Engineer: The target is 50S ribosomal protein L22 from Cytomitobacter, possibly one domain of it: MINRFVVAKSNKIYGKPFCFQMIARSMSGCDAHRVVGALDHMPGKYARILKTLVDSAIANAMDKGIDGSLIVDEVVVGRGKYLKRIEFKGRGRVGTKYRPFSNIRVVLKNV

The starting binder is this antibody Fv: VH: EVQLVQSGAEVKKPGASVKVSCKASGYTFTYSFMHWVRQAPGQGLEWMGRINPRRGATNYAQKFQGRVTMTRDTSISTAYMELSRLRSDDTAVYYCARPNLTYWGQGTLVTVSS VL: QSVLTQPPSVSEAPRQRVTISCSGSSSNIGIENVHWYQQLPGKAPKLLIYYNNKRHAGVSDRFSGSKSGTSASLAISGLQSEDEADYYCAAPDSSTQTWVFGGGTKLTVL

A model of the two together, with the target as the first chain:
């Protein structure tokens, strides 16, 4: 009857929101510990960052004295700032490139 | 599959200490509390305390405050419960259990006799 | 420190329904989840019901749990002789940040 929720957030993360979302879609409804294990086997920064957030949410749950099964309730990926970057294209040409940032929120449910 | 395997039975004299171990497998040891519960012969279950294996923080039942010490070694996924200044009424089966007392070890009989 | 109160024993005829009560306080059952354990003679305790009303894997649907206010209840329907056991309730206590058990209830099937 009583379900507890625990949150971990990280803002201004360098990375494309779409790439985080592709991984995040498969996380909802899954056991948090199994998600950490799966992410640990995936290469690249997107998996590593998401693993760190799930680890943080698990730690937050334990600090609150929450014990028992933790299910990933949702992973919300929001678009952050795009920082402007000057790019040199050769032949004296200059272009503009934007660096994407994301805001991520992981919610665990104690079930 | 979650398994909690405890150390073997012990016989102690009054005044001594006992340290019971509980080796965990089948889950990430640092991601859930480890609890200790005892049961004297013919008696009910009695919660002794718990440890957060990630941080080492503990919570003890008031009855055992000052006599019990719970520790862990995360490199071997093992929790420990040490009870000092033993008395004959500390004779009991000692269990480890996790999480929310869901999975239990097989129990360790500690007999305190003069 | 709060101690959860259970009747020392209950008995009922086969195929009937029995309830085992567990009374606590606002700092434990009132705001925390209740768990129920079965201990068969000579065996370690076994989880039956967790989070007030959820059955653990492999537990018959004859077992059910409920919670109201500062009290909880374990119901066993269709009583069978193999249900003879000791039953314990347990919950966290938020005021002490500890766990408390009930004193246990011996179920006899007549």
């Amino acid at each position: 009857m009583i379900n507890r929720f625990v949150v971990a957030k990280s803002n201004k993360i360098y990375g494309k929101p779409f790439c985080f979302q592709m991984i995040a879609r498969s996380m909802s409804g899954c056991d948090a510990h199994r998600v950490v294990g799966a992410l640990d086997h995936m290469p690249g920064k997107y998996a590593r960052i998401l693993k760190t957030l799930v680890d943080s949410a698990i730690a937050n749950a334990m600090d609150k004295g929450i014990d028992g099964s933790l299910i990933v309730d949702e992973v919300v990926v929001g678009r952050g700032k795009y920082l402007k970057r000057i790019e040199f294209k050769g032949r004296g040409r200059v272009g503009t490139k934007y660096r994407p940032f994301s805001n991520i929120r992981v919610v665990l449910k104690n079930v | 599959e979650v398994q909690l395997v405890q150390s073997g039975a012990e016989v102690k004299k009054p005044g001594a200490s006992v340290k019971v171990s509980c080796k965990a497998s089948g889950y990430t040891f640092t991601y859930s509390f480890m609890h200790w519960v005892r049961q004297a012969p013919g008696q009910g279950l009695e919660w002794m305390g718990r440890i957060n294996p990630r941080r080492g923080a503990t919570n003890y039942a008031q009855k055992f405050q000052g006599r019990v010490t719970m520790t862990r070694d995360t490199s071997i996924s093992t929790a420990y419960m040490e009870l000092s200044r033993l008395r004959s009424d500390d004779t009991a089966v000692y269990y480890c259990a996790r999480p929310n007392l869901t999975y239990w070890g097989q129990g360790t009989l500690v007999t305190v006799s003069s | 420190q709060s101690v959860l109160t259970q009747p020392p024993s209950v008995s009922e005829a086969p195929r009937q329904r029995v309830t085992i009560s567990c009374s606590g306080s606002s700092s434990n059952i009132g705001i925390e989840n209740v768990h129920w354990y079965q201990q068969l003679p000579g065996k370690a305790p076994k989880l039956l019901i967790y989070y007030n009303n959820k059955r653990h894997a492999g537990v018959s649907d004859r077992f059910s749990g409920s919670k109201s206010g500062t009290s909880a209840s374990l119901a066993i329907s269709g009583l069978q002789s193999e249900d003879e056991a000791d039953y314990y309730c347990a919950a966290p206590d938020s005021s002490t940040q500890t766990w408390v058990f009930g004193g246990g209830t011996k179920l006899t099937v007549l």

Where do they meet?

Analyst: The structures are model-generated, and the binding effects are predictions from scoring them, not measurements. H: and L: mark the antibody's heavy and light chains, each numbered sequentially; unprefixed residues belong to the target.

The site combines a helical surface, including His33, Val36, Asp55, Ile58, Met62 and Asp63, with the loop from Gly65 to Gly68. H:Tyr31, H:Asn52, H:Arg54 and H:Arg55 face the helices. H:Phe33, H:His35 and H:Asn100 gather around Asp67 in the loop, while L:Tyr51 reaches Val111 on a strand. Each variant is built on and compared with the template, the best design so far.

Engineer: What does H:p.Ser32Glu do in CDR-H1?

Analyst: Predicted binding is improved, and this variant becomes the template. Serine only grazes Met62 and Asp67, whereas the longer glutamate rests against His33 and hydrogen-bonds to it. Elsewhere, H:Arg54 gains a salt bridge to Asp55, while H:Asn100 loses a hydrogen bond to the Asp67 backbone and L:Glu32 loses its salt bridge to Arg4. The gains on the helices seem to outweigh those losses.

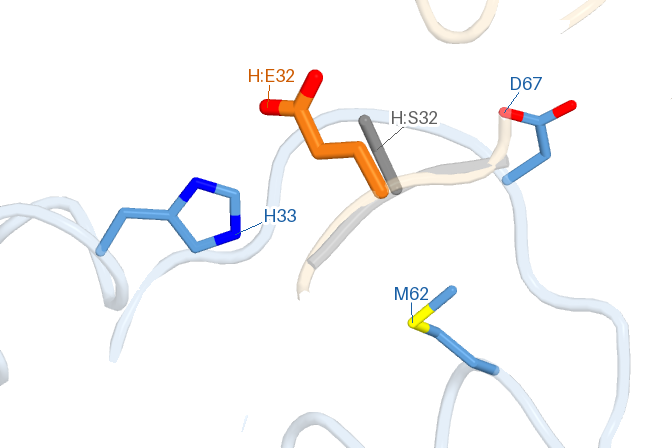
H:p.Ser32Glu, with the old side chain gray, the new one orange, and target His33, Met62 and Asp67 blue. The close-ups each come from a single predicted structure, whose polar contacts are dashed; only those that persist from model to model count as bonds in the text.

Engineer: And H:p.Asn100Gly in CDR-H3?

Analyst: It is inferior by the score, so asparagine stays. Light contact with Asp67, Gly68 and Ser69 shrinks to Asp67 and Gly68, yet L:Glu32 regains its salt bridge and L:Tyr51 picks up Ser69. The contacts do not readily explain the result; glycine may make the loop too flexible.

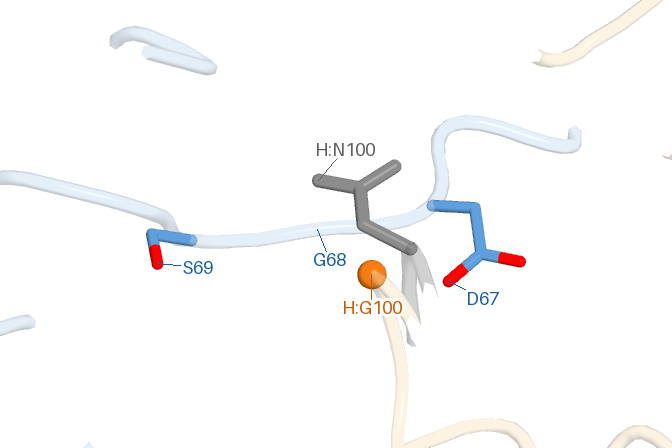
H:p.Asn100Gly beside target Asp67, Gly68 and Ser69.

Engineer: How does H:p.Phe33Tyr fare in CDR-H1?

Analyst: Predicted binding is essentially unchanged, and the template keeps phenylalanine. Either ring lies against Met62, Gly65 and Asp67. Tyrosine adds a hydrogen bond to the Met62 backbone, which may only repay the cost of taking its hydroxyl out of water.

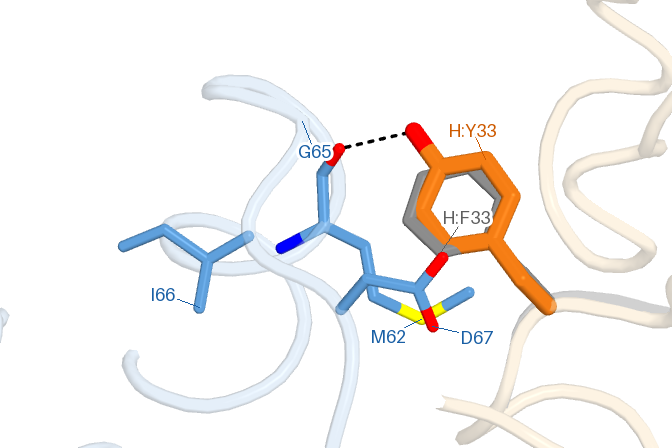
H:p.Phe33Tyr with target Met62, Gly65, Ile66 and Asp67.

Engineer: What about H:p.Arg55Tyr in CDR-H2?

Analyst: Predicted binding is much weaker, and the substitution is dropped. Arginine lies against Asp63 and forms a salt bridge with it. The tyrosine variant cannot be placed reliably, so its contacts are unknown. A rigid, neutral ring is plausibly a poor replacement beside that carboxylate.

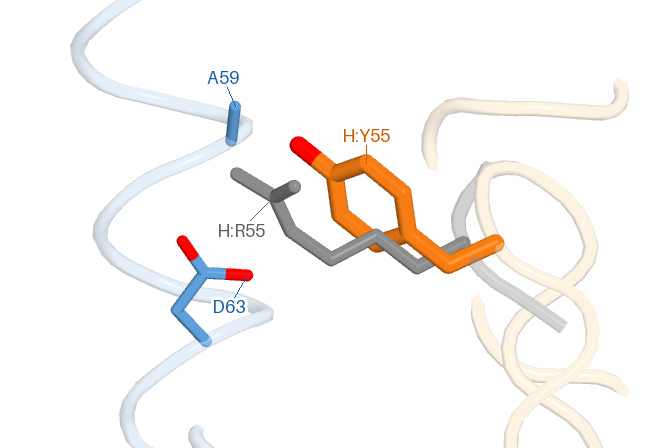
H:p.Arg55Tyr with target Ala59 and Asp63.

Engineer: In the same loop, what comes of H:p.Asn52Phe/H:p.Arg54Ala?

Analyst: The pair is far inferior by the score, and neither is kept. In the template, H:Asn52 sits against Met62, while H:Arg54 forms its salt bridge with Asp55 and touches Ala59. The variant has no dependable modelled arrangement. Added bulk, lost charge or both could be responsible.

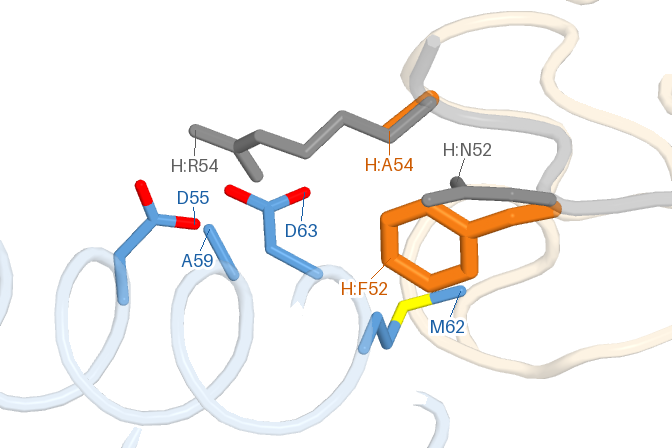
H:p.Asn52Phe/H:p.Arg54Ala laid onto the template's pose, with target Asp55, Ala59, Met62 and Asp63.

Engineer: And H:p.Arg55Asn/H:p.Pro99Lys, across CDR-H2 and CDR-H3?

Analyst: This variant is about level by the score, so the template stands. Asparagine replaces the salt bridge to Asp63 with a hydrogen bond. Lysine keeps proline's contact with Gly68 but not Asp67. Asp67 also loses a salt bridge from H:Arg50 and gains a hydrogen bond from the H:Asn100 backbone. A neutral polar partner may suffice for Asp63, although the substitutions could be offsetting each other.

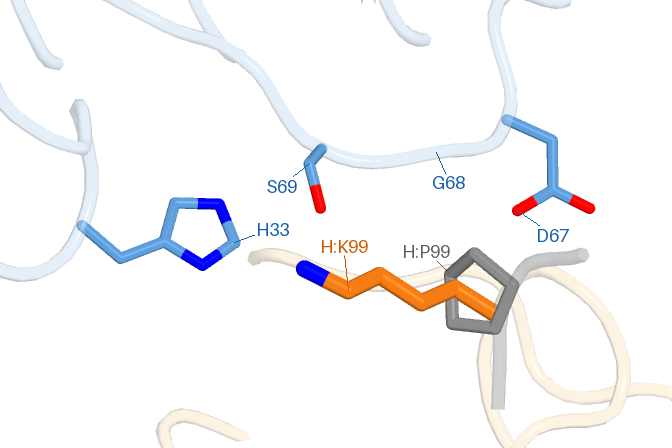
H:p.Pro99Lys with target His33, Asp67, Gly68 and Ser69.

Engineer: What happens with H:p.Tyr31Glu in CDR-H1?

Analyst: Predicted binding is sharply reduced, and tyrosine stays. Its ring covers His33, Val36, Asp55 and Ile58, and it hydrogen-bonds to Asp55. No trustworthy placement emerges for glutamate, but a negative charge would probably suit neither the nonpolar patch nor the acidic Asp55.

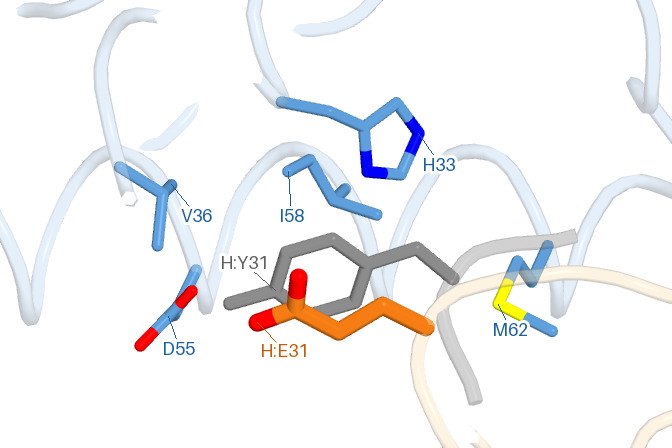
H:p.Tyr31Glu with target His33, Val36, Asp55, Ile58 and Met62.

Engineer: And H:p.Tyr31Gly at that position?

Analyst: Predicted binding is weaker than the template's, so it is set aside. Glycine merely brushes His33, Ile58 and Met62, and the H:Arg54 salt bridge to Asp55 disappears. New contacts from H:Asn100 to Gly68 and L:Asn33 to Met1 apparently cannot replace the ring. The penalty is milder than glutamate's, consistent with charge adding a cost of its own.

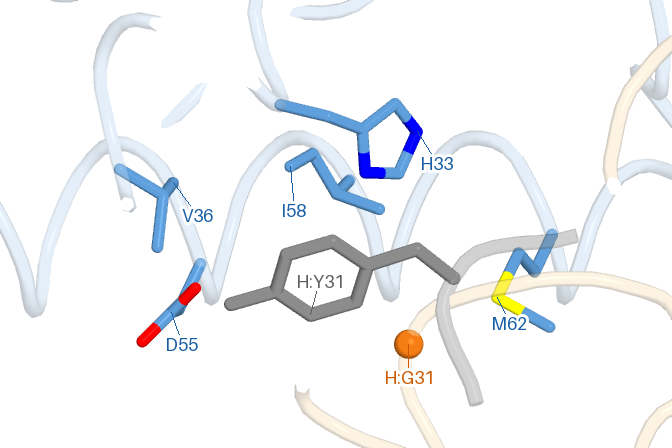
H:p.Tyr31Gly with target His33, Val36, Asp55, Ile58 and Met62.

Engineer: What does H:p.Thr28Ile do in that loop?

Analyst: It is superior by the score and joins the template. Threonine has no persistent target contact, while isoleucine just reaches Val36. It may extend the nonpolar surface beside H:Tyr31, though so light a contact makes that explanation tentative.

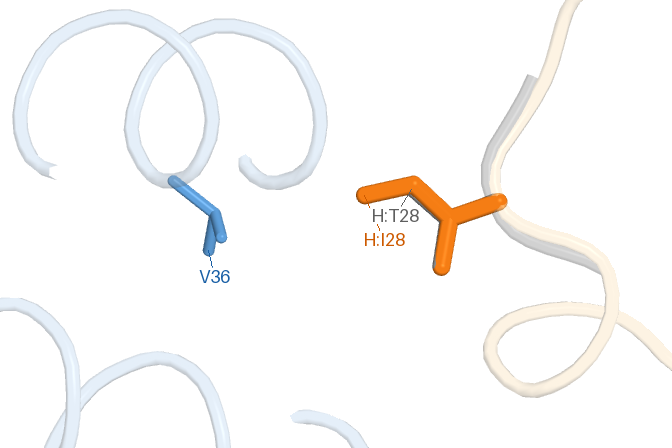
H:p.Thr28Ile with target Val36.

Engineer: How about H:p.Pro99Asn/H:p.Thr102Arg in CDR-H3?

Analyst: Predicted binding is stronger, and both substitutions are carried forward. In this template, proline only skims Asp67 and Gly68, and threonine makes no lasting contact. Asparagine settles against Gly68 and hydrogen-bonds to Ser69, while the long arginine hydrogen-bonds to Ser69 and the Val111 backbone. These bonds to the strands seem to outweigh the loss of H:Arg50's salt bridge to Asp67, but neither substitution can be credited alone.

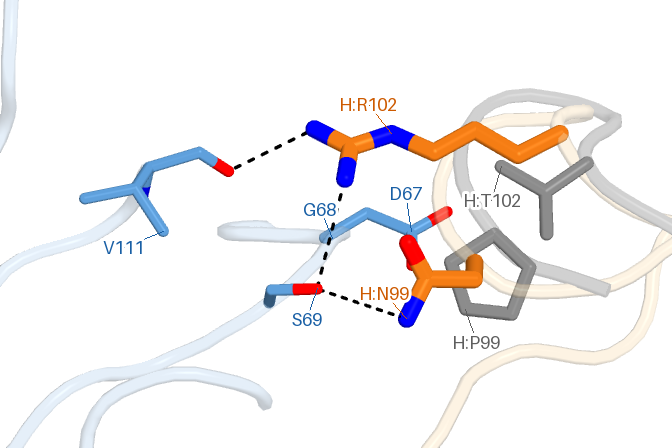
H:p.Pro99Asn/H:p.Thr102Arg with target Asp67, Gly68, Ser69 and Val111.

Engineer: What is the effect of H:p.Pro53Val in CDR-H2?

Analyst: Predicted binding is about the same, and proline remains. Both small nonpolar residues lie at the fringe of Met62. H:Arg54 gains contact with that methionine, to no evident benefit.

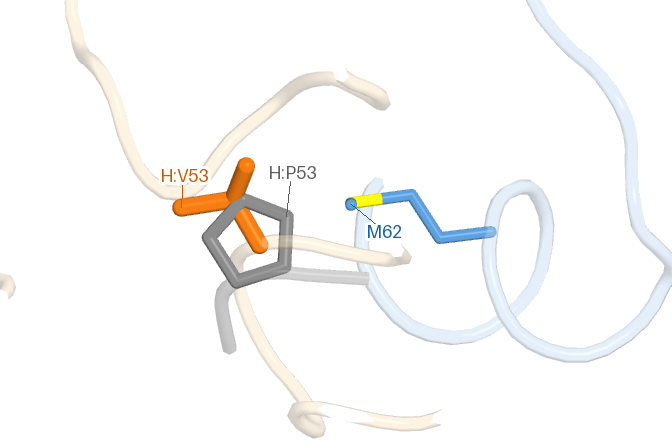
H:p.Pro53Val beside target Met62.

Engineer: And H:p.Tyr31Trp/H:p.Arg54Ser, across CDR-H1 and CDR-H2?

Analyst: Predicted binding is greatly reduced, so the template holds. Tryptophan still covers His33, Val36 and Ile58 and adds Ala32, but lacks tyrosine's hydrogen bond to Asp55. Serine keeps neither the Asp55 salt bridge nor the Ala59 contact. His33 now rests against H:Ile28 instead of H:Glu32. Depriving Asp55 of both partners is a likely cause, though each substitution's share is unknown.

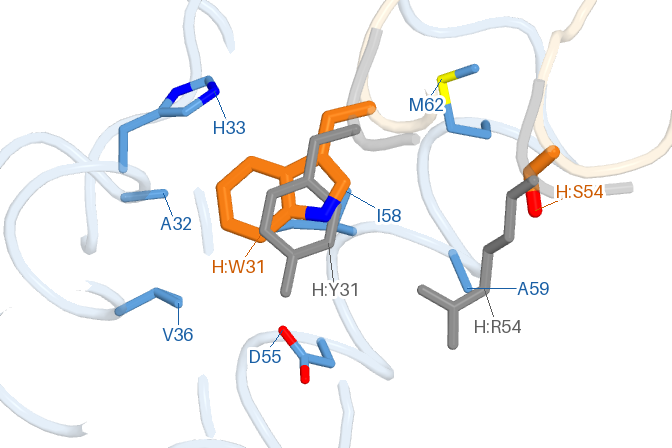
H:p.Tyr31Trp/H:p.Arg54Ser with target residues including Ala32, His33, Val36, Asp55, Ile58 and Ala59.

Engineer: How does L:p.Tyr51Arg fare in CDR-L2?

Analyst: It leaves predicted binding roughly unchanged and is not adopted. Tyrosine touches Met1 and Val111 and hydrogen-bonds to the Val111 backbone. Arginine still touches Val111 but bonds to Asn3 instead, and H:Asn100 loses its contact with Gly68. This looks like an even exchange.

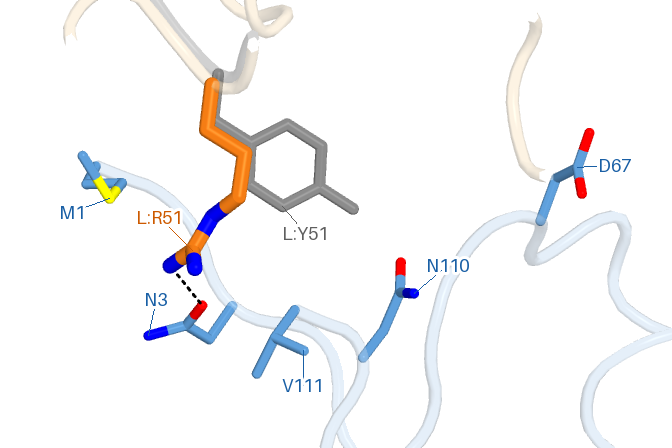
L:p.Tyr51Arg with target Met1, Asn3, Asp67, Asn110 and Val111.

Engineer: What about H:p.Asn52Phe alone in CDR-H2?

Analyst: It is far inferior by the score, so asparagine stays. Both residues lie against Met62, and H:Ile28 gains contact with His33, so the contacts leave the drop unexplained. The ring may be too bulky here, or asparagine may support the loop's shape. This substitution could account for much of the earlier result with H:p.Arg54Ala.

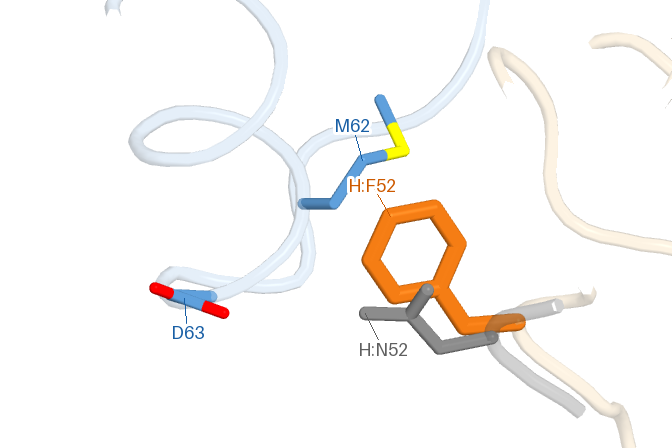
H:p.Asn52Phe with target Met62 and Asp63.

Engineer: And H:p.Arg54Glu in the same loop?

Analyst: Predicted binding is reduced, and arginine is retained. The salt bridge to Asp55 and the contact with Ala59 vanish, with glutamate finding no stable partner. H:Tyr31 also stops resting against Asp55, although H:Ile28 gains His33. Charge reversal probably turns an attraction to Asp55 into repulsion.

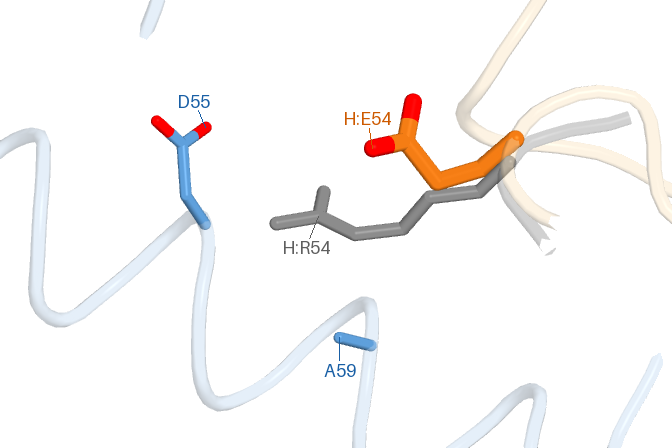
H:p.Arg54Glu with target Asp55 and Ala59.

Engineer: What does L:p.Ile31Leu do in CDR-L1?

Analyst: The designs are comparable by the score, so isoleucine stays. Its faint contact with Ile2 disappears with leucine, suggesting that this touch contributes little.

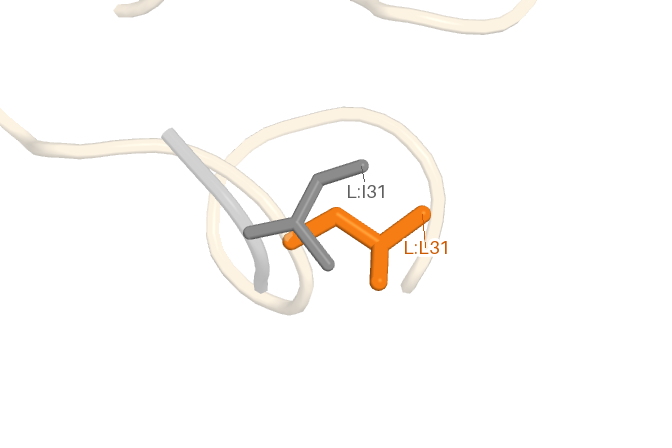
L:p.Ile31Leu, with no target residue near enough to draw.

Engineer: How about H:p.Tyr31Phe/H:p.Glu32Gln in CDR-H1?

Analyst: Predicted binding is weaker, and neither is kept. Phenylalanine preserves the ring's contacts with His33, Val36 and Ile58 but, lacking the hydroxyl, loses Asp55. Neutral glutamine leaves His33 and only grazes Met62. Either loss could matter, and the pair does not separate them.

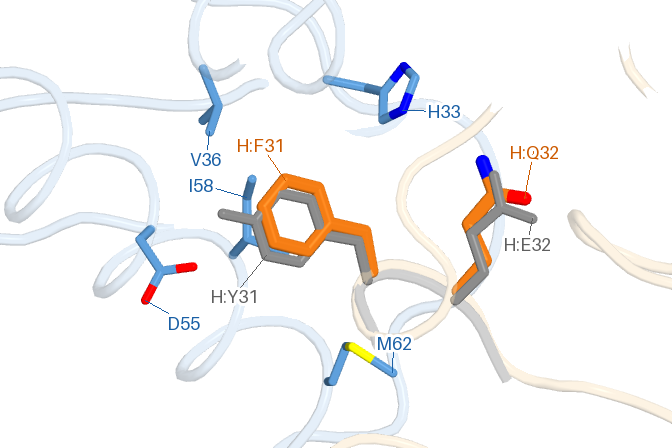
H:p.Tyr31Phe/H:p.Glu32Gln with target His33, Val36, Asp55, Ile58 and Met62.

Engineer: Which design is best overall?

Analyst: The one carrying H:p.Thr28Ile/H:p.Ser32Glu/H:p.Pro99Asn/H:p.Thr102Arg. Its predicted binding is much stronger than the starting design's, and its interface is modelled with confidence.

Its sequence is: VH: EVQLVQSGAEVKKPGASVKVSCKASGYIFTYEFMHWVRQAPGQGLEWMGRINPRRGATNYAQKFQGRVTMTRDTSISTAYMELSRLRSDDTAVYYCARNNLRYWGQGTLVTVSS VL: QSVLTQPPSVSEAPRQRVTISCSGSSSNIGIENVHWYQQLPGKAPKLLIYYNNKRHAGVSDRFSGSKSGTSASLAISGLQSEDEADYYCAAPDSSTQTWVFGGGTKLTVL

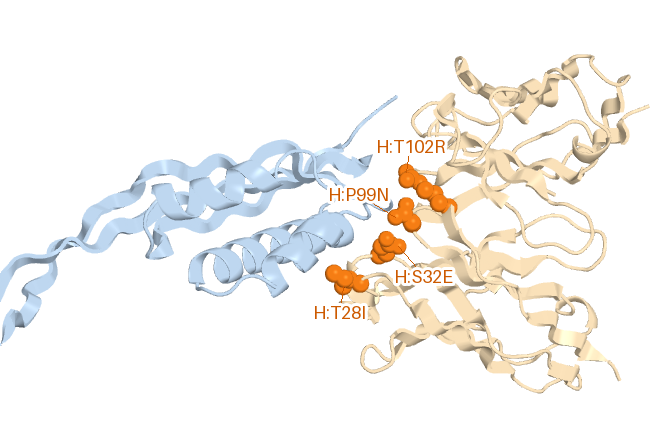
The whole final complex, with the target pale blue, the binder pale orange, and side chains that differ from the start as orange spheres.

Engineer: What does this target want from a binder?

Analyst: On the helices, the predictions favor nonpolar cover combined with partners for the acidic residues. H:Tyr31 supplies a ring for His33, Val36 and Ile58 and a hydroxyl for Asp55, flanked by hydrophobic H:Ile28 at Val36 and acidic H:Glu32 at His33. Positively charged H:Arg54 pairs with Asp55, and H:Arg55 with Asp63, where a neutral hydrogen-bond donor may also serve. Met62 is met by compact H:Asn52 and aromatic H:Phe33.

Along the loop and strands, they favor hydrogen bonding: H:His35 and H:Asn100 at Asp67, and H:Asn99 with H:Arg102, as a pair, around Ser69 and Val111. The substitutions at H:Pro53, L:Ile31 and L:Tyr51 make little difference.

The predictions argue against acidic replacements for H:Tyr31 or H:Arg54, aromatic rings in place of H:Asn52 or H:Arg55, and glycine in place of H:Tyr31 or H:Asn100.